Scientist: The target is a PqqD family protein from Hyphomicrobiales: MKLAPTAAFRAMGDEGVILMTDSGQIYSTNPSGTAFIRQITVGRSVAEAVSAVLDEFDVREDVLLADLEELVAFLEAEGVVVTAGS

The starting nanobody, numbered sequentially like the target, is: QVQLQESGGGLVQAGGSLRLSCATSTHLSNIDVMAWFRQAPGKEREFVAVLLLSKDRTDYANSVKNRFTISRDNAKNTVYLQMNSLKPEDTAVYYCAALLLRPRGLYYSSSTNWGQGTQVTVSS

The two are predicted to dock like this:
Amino acid sequence: MKLAPTAAFRAMGDEGVILMTDSGQIYSTNPSGTAFIRQITVGRSVAEAVSAVLDEFDVREDVLLADLEELVAFLEAEGVVVTAGS
Amino acid sequence: QVQLQESGGGLVQAGGSLRLSCATSTHLSNIDVMAWFRQAPGKEREFVAVLLLSKDRTDYANSVKNRFTISRDNAKNTVYLQMNSLKPEDTAVYYCAALLLRPRGLYYSSSTNWGQGTQVTVSS
């Protein structure tokens, strides 16, 4: 999983902004979502990104995993990320 | 629905400066993100600058970093793009766009509002 070429992600402190140059859509992300996307931008797998966010944030694991699953589905549906491979 | 109106474009010589304005029809406290994009003829739209209003944080495309500054005037409901040391490759139509403030989860989106654009032409 990696950012689509048309997705501009900007980490701005502990929050983030995604700007889609193709659709013109803008999204904002909270600290946990921003931390997850940072891991993806440096080439880490989804599993590695999830592990890193769980280590960084003092939140119940089951709650955070559900939120990250929803975030991934959103990123895929909006074309923010592309799957590496076929 | 928020209306955005860009102004301040024009013709300027290389090395010169311009300040673009993006006037909004709503108080800036209702806006989460303001961004500037640009599009030159025959090219894809590109990101220029972004302001996260709630945190007063900014970021820029590498091509304009240290030359462009995004700022705001809350009393006038206006966001600015100060463009210094302009180059011919900065020639484009410049658009402002806004994401309205909404309650947060890990992410959120709303209808993104766009202005009509203002032409900037930098001559050598």

Colleague: All structures and binding effects here are computed estimates that only experiments could confirm.

Scientist: What happens with methionine in place of the binder's Leu52 and histidine in place of Leu99? The first leucine lies against target Met12, the second against Ile26 and Tyr27.

Colleague: That is a predicted loss. Met52 extends to target Glu15 and Gly16, while His99 hydrogen-bonds to Ile26's backbone but leaves Tyr27. The new contacts may not repay the lost hydrophobic packing.

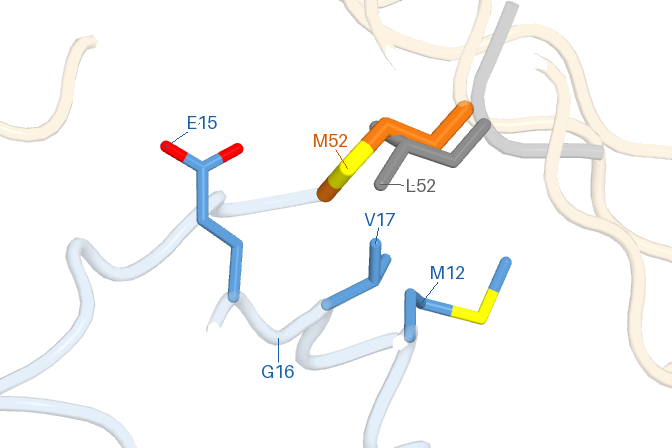
Methionine in place of Leu52 near target Met12 and Glu15, with the old side chain gray, the new orange and target residues blue. These views use one predicted model apiece and draw its polar contacts as dashes; the text counts only contacts that most of the models share.

Scientist: How about phenylalanine in place of Val33, which touches target Val17 and Ile26, and methionine in place of Thr58, which grazes Met12?

Colleague: The variant ranks lower. Phe33 meets target Met12, Val17 and Ser28, but binder Asp32 and Arg45 lose hydrogen bonds, so the ring may disturb the fit.

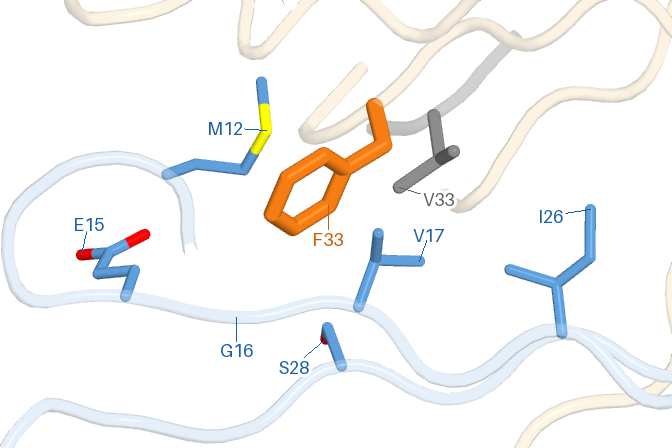
Phenylalanine in place of Val33, with target Met12, Val17, Ile26 and Ser28.

Scientist: Take aspartate in place of Ala35, asparagine in place of Arg104 and isoleucine in place of Tyr107. Ala35 skims target Leu19 and Ile26, Arg104 has no stable contact, and Tyr107 rests on Leu71 and Phe74.

Colleague: The calculation disfavors them. Ile107 keeps those contacts and adds target Tyr27 and Thr29. Asp35, however, presses a charge against Leu19, plausibly at a cost.

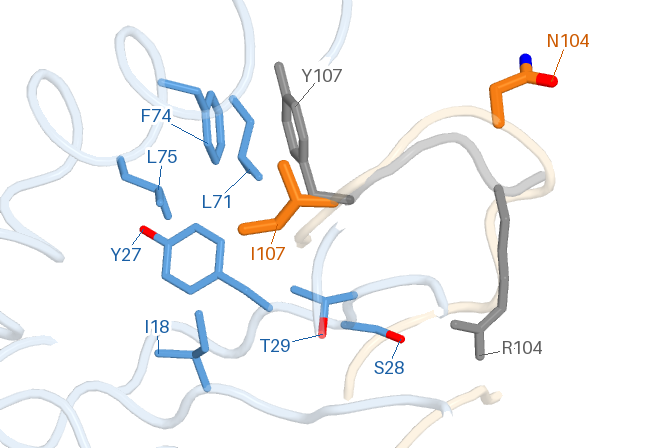
Isoleucine in place of Tyr107 and asparagine in place of Arg104, with target Tyr27, Leu71 and Phe74.

Scientist: And histidine in place of Asp32, threonine in place of Tyr107 and histidine in place of Thr112? Asp32 hydrogen-bonds to target Ser28, Tyr107 covers Leu71 and Phe74, and Thr112 bonds to Ile26's backbone.

Colleague: A predicted gain, making this the parent for later variants. His32 hydrogen-bonds to target Glu15, Thr107 pairs backbones with Ser28, and His112 touches Gly24. Binder Lys55 gains salt bridges to Asp14 and Glu15. Shedding a negative charge near that acidic patch may help, though no swap is isolated.

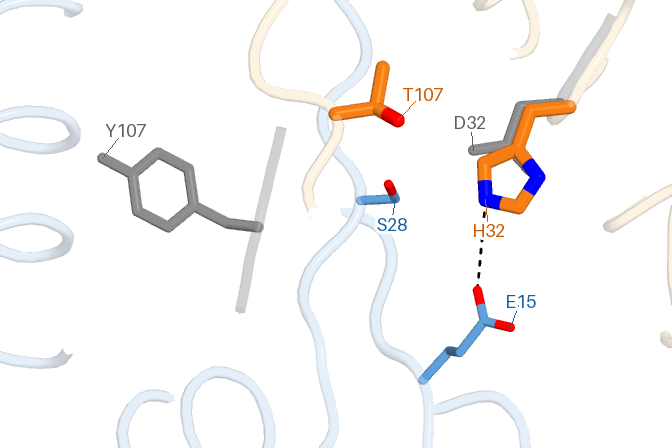
Threonine in place of Tyr107 and histidine in place of Asp32, with target Glu15 and Ser28 and the old binder overlaid.

Scientist: What of tyrosine in place of Val33, aspartate in place of Leu99 and alanine in place of Ser110? Val33 and Leu99 share target Ile26, while Ser110 brushes Gln25.

Colleague: They are predicted to impair binding sharply. Tyr33 hydrogen-bonds to target Glu15, but binder Lys55 loses its bridge there. Asp99 leaves Tyr27 and sets a charge against Ile26, probably a poor match.

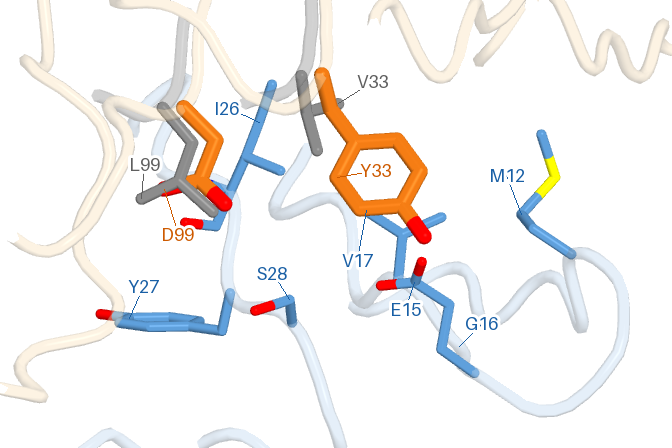
Tyrosine in place of Val33 and aspartate in place of Leu99, with target Glu15, Val17, Ile26 and Tyr27.

Scientist: Next, phenylalanine in place of Leu99, asparagine in place of Leu106 and asparagine in place of Ser111. Leu99 meets target Ile26 and Tyr27, Leu106 meets Thr29, and Ser111 hardly reaches Gln25.

Colleague: This ranks far lower. Phe99 adds target Ser28, but neither asparagine holds a contact, and binder Val33 loses Ile26. Crowding by the ring or losing Leu106's packing could be responsible.

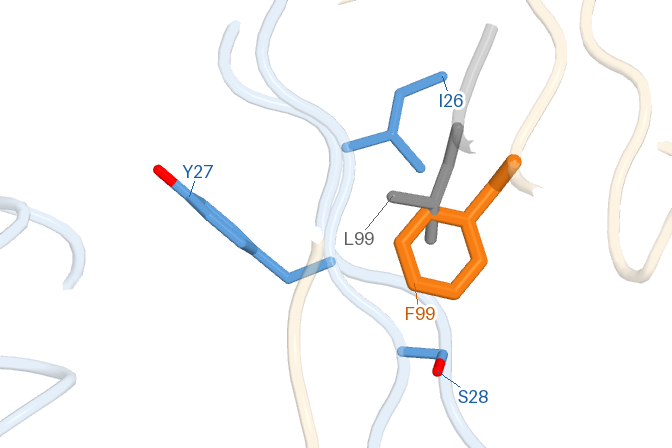
Phenylalanine in place of Leu99, with target Ile26, Tyr27 and Ser28.

Scientist: What about asparagine in place of Asp59, which forms a salt bridge with target Arg10, and glutamate in place of Ser110, at the edge of Gln25?

Colleague: The ranking is essentially unchanged, and the parent stays. Asn59 still touches target Arg10, adds Met12 and bonds to Ala11's backbone, perhaps offsetting the lost bridge. Glu110 remains peripheral.

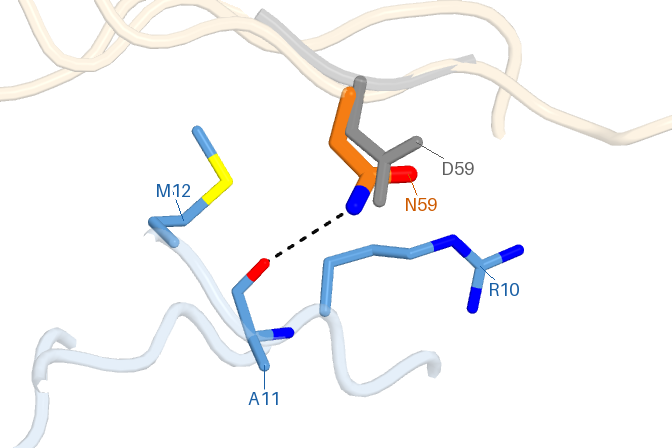
Asparagine in place of Asp59, with target Arg10, Ala11 and Met12.

Scientist: Consider isoleucine in place of Val33, histidine in place of Leu99 and valine in place of Thr107. Currently Val33 contacts target Val17 and Ile26, Leu99 contacts Ile26 and Tyr27, and Thr107 pairs backbones with Ser28.

Colleague: These are expected to hurt. Ile33 keeps valine's partners, and Val107 trades the backbone bond for target Tyr27 and Phe74. His99 again loses Tyr27, a possible cause.

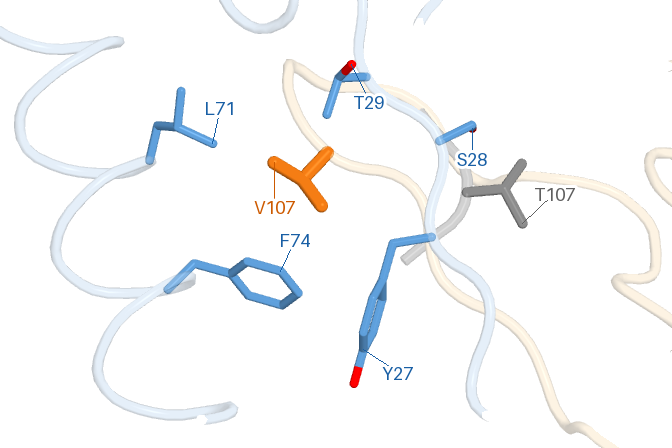
Valine in place of Thr107, with target Tyr27, Ser28 and Phe74 and the old binder overlaid.

Scientist: Suppose we have threonine in place of Leu99, glycine in place of Leu106 and aspartate in place of Ser110. Those residues sit by target Ile26 and Tyr27, by Thr29, and loosely by Gln25, respectively.

Colleague: The result is a predicted loss. Thr99 retains only target Ile26, Gly106 has no lasting contact, and Asp110 stays marginal. Removing both leucines probably leaves too little nonpolar packing.

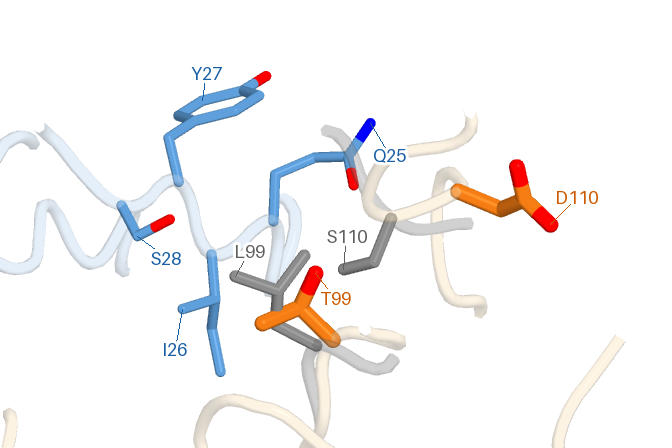
Threonine in place of Leu99 and aspartate in place of Ser110, with target Gln25, Ile26 and Tyr27.

Scientist: How do threonine in place of Arg57 and asparagine in place of Thr107 fare? Arg57 lies along target Met12 and Gly13, and Thr107 has its backbone bond to Ser28.

Colleague: They rank about level with the parent, which stays. Thr57 keeps target Met12, and Asn107 only grazes Ser28. Neither arginine's charge nor that backbone bond seems essential.

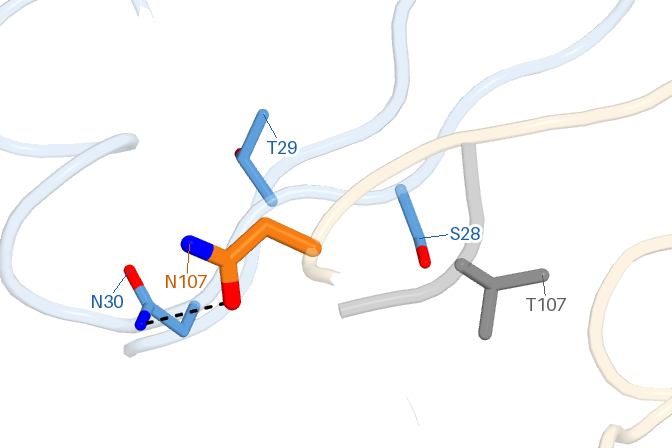
Asparagine in place of Thr107, with target Ser28, Thr29 and Asn30 and the old binder overlaid.

Scientist: Now alanine in place of Val50, aspartate in place of Leu52 and alanine in place of Ser111. Val50 touches target Met12 and Leu19, Leu52 touches Met12 and Glu15, and Ser111 skims Gln25.

Colleague: The calculation strongly disfavors this and finds no reliable binding arrangement. I can only infer that stripping the packing around target Met12 and bringing a negative charge near Glu15 are costly.

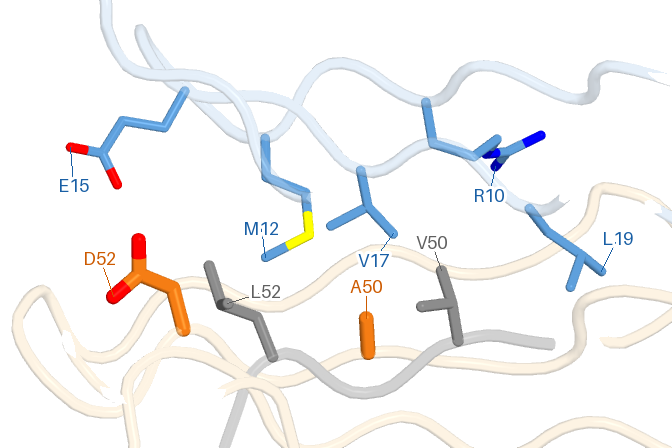
Alanine in place of Val50 and aspartate in place of Leu52, with target Met12, Glu15 and Leu19.

Scientist: What about leucine in place of Arg57, beside target Met12 and Gly13, and aspartate in place of Tyr108, which leans on Tyr27 and Phe74?

Colleague: The pair is predicted to improve binding and becomes the parent. Leu57 gives target Met12 a nonpolar neighbor. Asp108 scarcely touches Tyr27, but binder Leu106 gains Tyr27 and Ser28, perhaps using room the tyrosine vacates. Either swap could account for it.

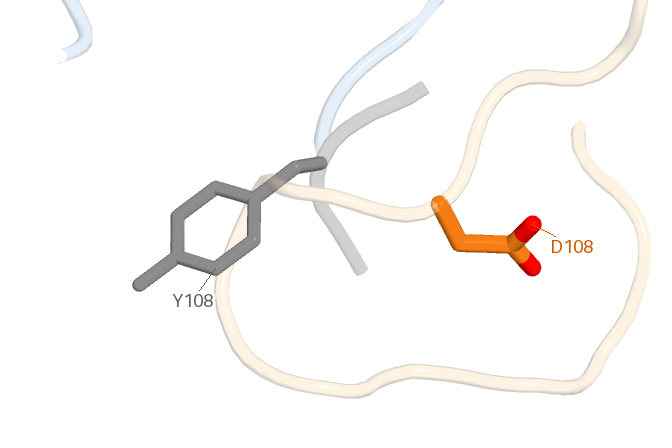
Aspartate in place of Tyr108, with the old binder overlaid and no target residue near enough to draw.

Scientist: Then phenylalanine in place of Leu52, glutamate in place of Leu99 and arginine in place of Leu106? Leu52 meets target Met12 and Glu15, Leu99 meets Ile26 and Tyr27, and Leu106 now spans Tyr27 through Thr29 plus Phe74.

Colleague: A large predicted loss follows. Phe52 adds target Gly16 and Val17, Glu99 hydrogen-bonds to Ser28, and Arg106 forms a salt bridge with Glu78 while leaving Tyr27 through Thr29. Those bonds may not repay placing charges on a largely nonpolar surface.

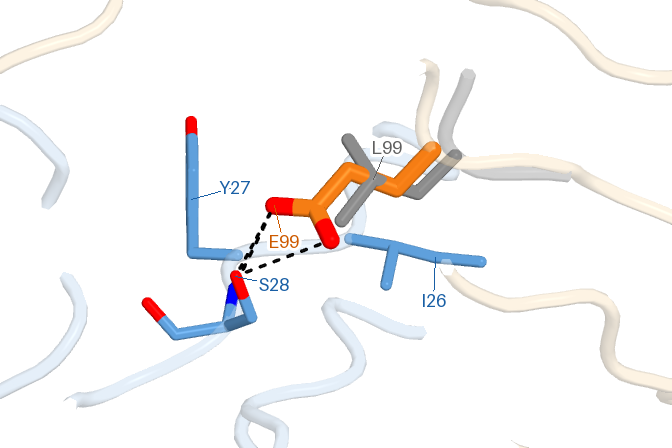
Glutamate in place of Leu99, with target Ile26, Tyr27 and Ser28.

Scientist: Take tryptophan in place of Val33, tryptophan in place of Thr58 and isoleucine in place of Gly105. Val33 sits on target Val17 and Ile26, while the others just brush Met12 and Ser28, respectively.

Colleague: That ranks much lower. Trp33 bonds to target Ser28, Trp58 holds no contact, and Ile105 reaches Asp67, Leu68 and Leu71. The binder shifts and its Phe47 loses Ala8 and Leu19, suggesting the added bulk unseats it.

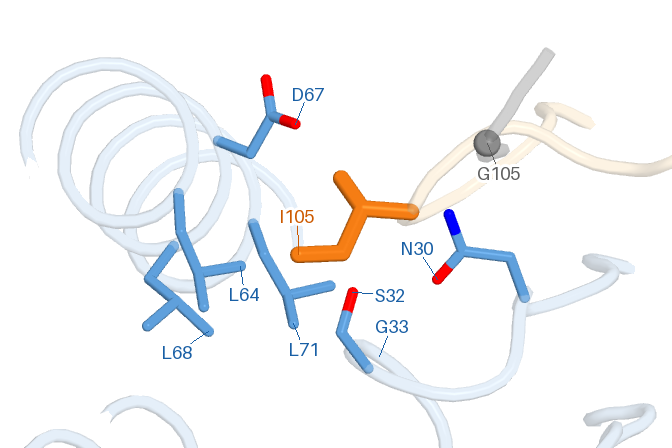
Isoleucine in place of Gly105, with target Asp67, Leu68 and Leu71 and the old binder overlaid.

Scientist: And tryptophan in place of Ala97, methionine in place of Ala98 and leucine in place of Ser109? Both alanines lightly touch target Ile26, and Ser109 grazes Gln25.

Colleague: They are expected to hurt considerably. Of these, only Trp97 settles against the target, at Ile26. Binder Phe47, Val50 and Asp59 all lose contacts, so larger residues at the base of CDR3 may disturb the neighboring face.

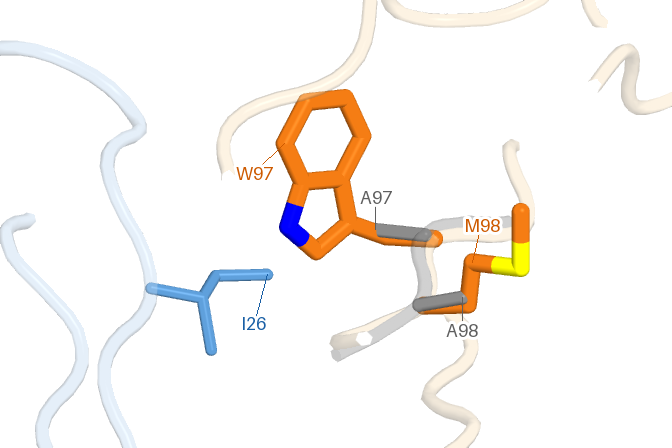
Tryptophan in place of Ala97 and methionine in place of Ala98, with target Ile26 and the old binder overlaid.

Scientist: How about alanine in place of Val33, against target Val17 and Ile26, and proline in place of Leu99, against Ile26 and Tyr27?

Colleague: The predicted loss is large. Ala33 barely reaches target Val17, probably leaving a gap. Pro99 keeps leucine's partners but may constrain the backbone unfavorably.

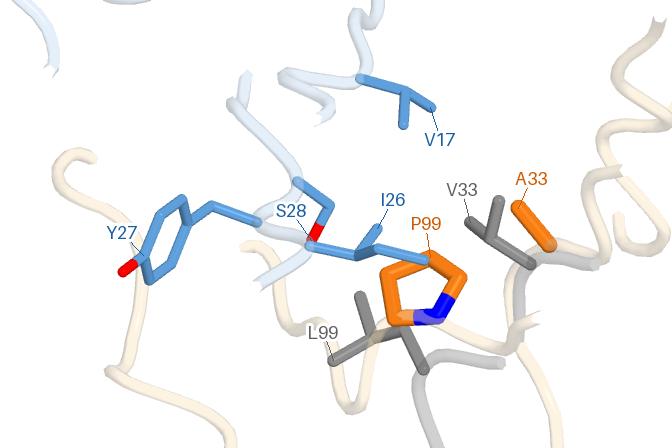
Proline in place of Leu99 and alanine in place of Val33, with target Val17, Ile26 and Tyr27.

Scientist: What happens with leucine in place of Ala35, just reaching target Leu19 and Ile26, and threonine in place of Leu57, on Met12?

Colleague: The variant is heavily disfavored by the calculation. Thr57 keeps target Met12, while Leu35 meets Ile26, the binder shifts, and its Val33 loses Ile26. Since Thr57 appeared earlier in a neutral variant, I suspect crowding by Leu35.

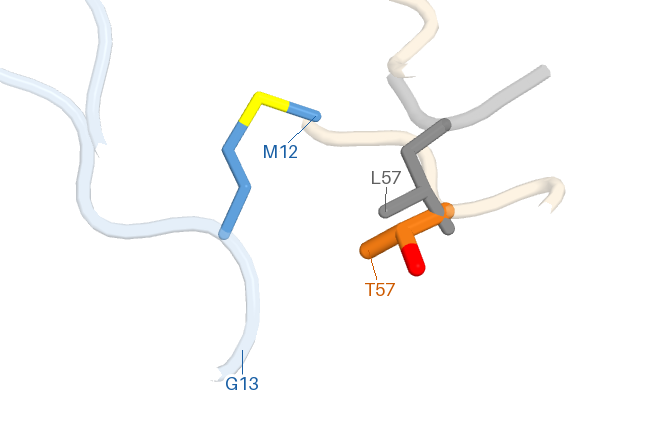
Threonine in place of Leu57, with target Met12 and Gly13.

Scientist: Consider phenylalanine in place of Thr107, which now has no steady contact, and tyrosine in place of Ser109, loosely beside target Gln25.

Colleague: These are predicted to impair binding. Both rings reach target Phe74, and Tyr109 takes up Tyr27, while binder Leu99 and Leu106 lose Tyr27. The rings seem to displace existing packing.

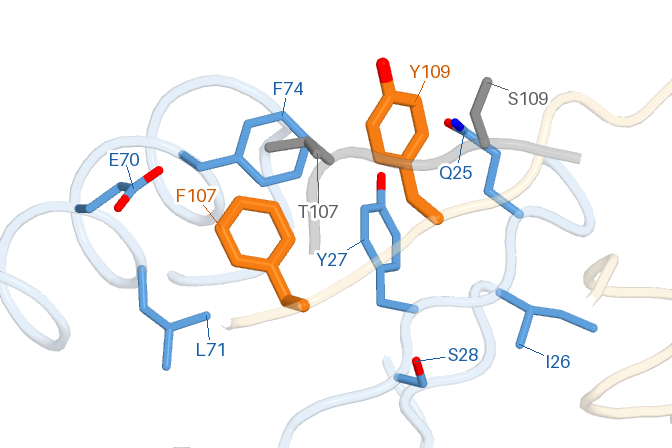
Phenylalanine in place of Thr107 and tyrosine in place of Ser109, with target Tyr27, Leu71 and Phe74 and the old binder overlaid.

Scientist: Which design is best overall?

Colleague: The parent carrying His32, Leu57, Thr107, Asp108 and His112. It ranks far above the start, with moderate confidence in its modelled interface: QVQLQESGGGLVQAGGSLRLSCATSTHLSNIHVMAWFRQAPGKEREFVAVLLLSKDLTDYANSVKNRFTISRDNAKNTVYLQMNSLKPEDTAVYYCAALLLRPRGLTDSSSHNWGQGTQVTVSS

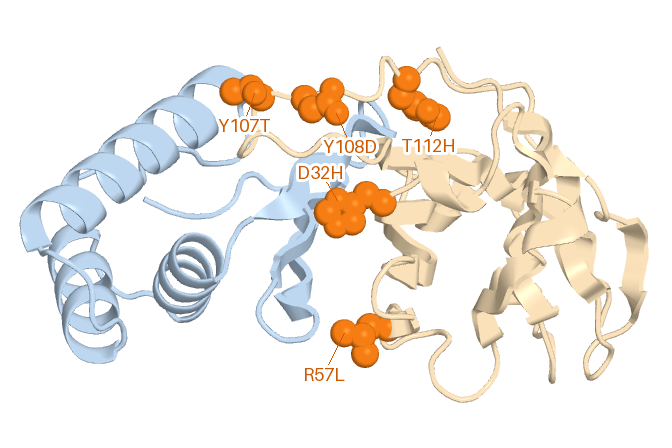
The final complex, with the target pale blue, the binder pale orange and changed side chains as orange spheres.

Scientist: What does this target want from a binder?

Colleague: The predictions favor moderately sized hydrophobic side chains on its strands. Binder Val50, Leu52 and Leu57 surround target Met12, Phe37 and Phe47 cover Leu19, and Val33 meets Val17 and Ile26. Binder Leu99 holds Ile26 and Tyr27, Leu106 spans Tyr27 to Phe74, and His112 and Trp114 lie against Gly24. The target's acidic Asp14 and Glu15 suit positive or hydrogen-bonding partners such as binder Lys55 and His32.

Every variant replacing binder Val33 or Leu99 ranks lower, though always alongside other swaps. With that caveat, the calculations favor keeping both, leaving binder positions 35, 97 and 98 small, and avoiding charges on the nonpolar patches or bulky rings that displace established contacts.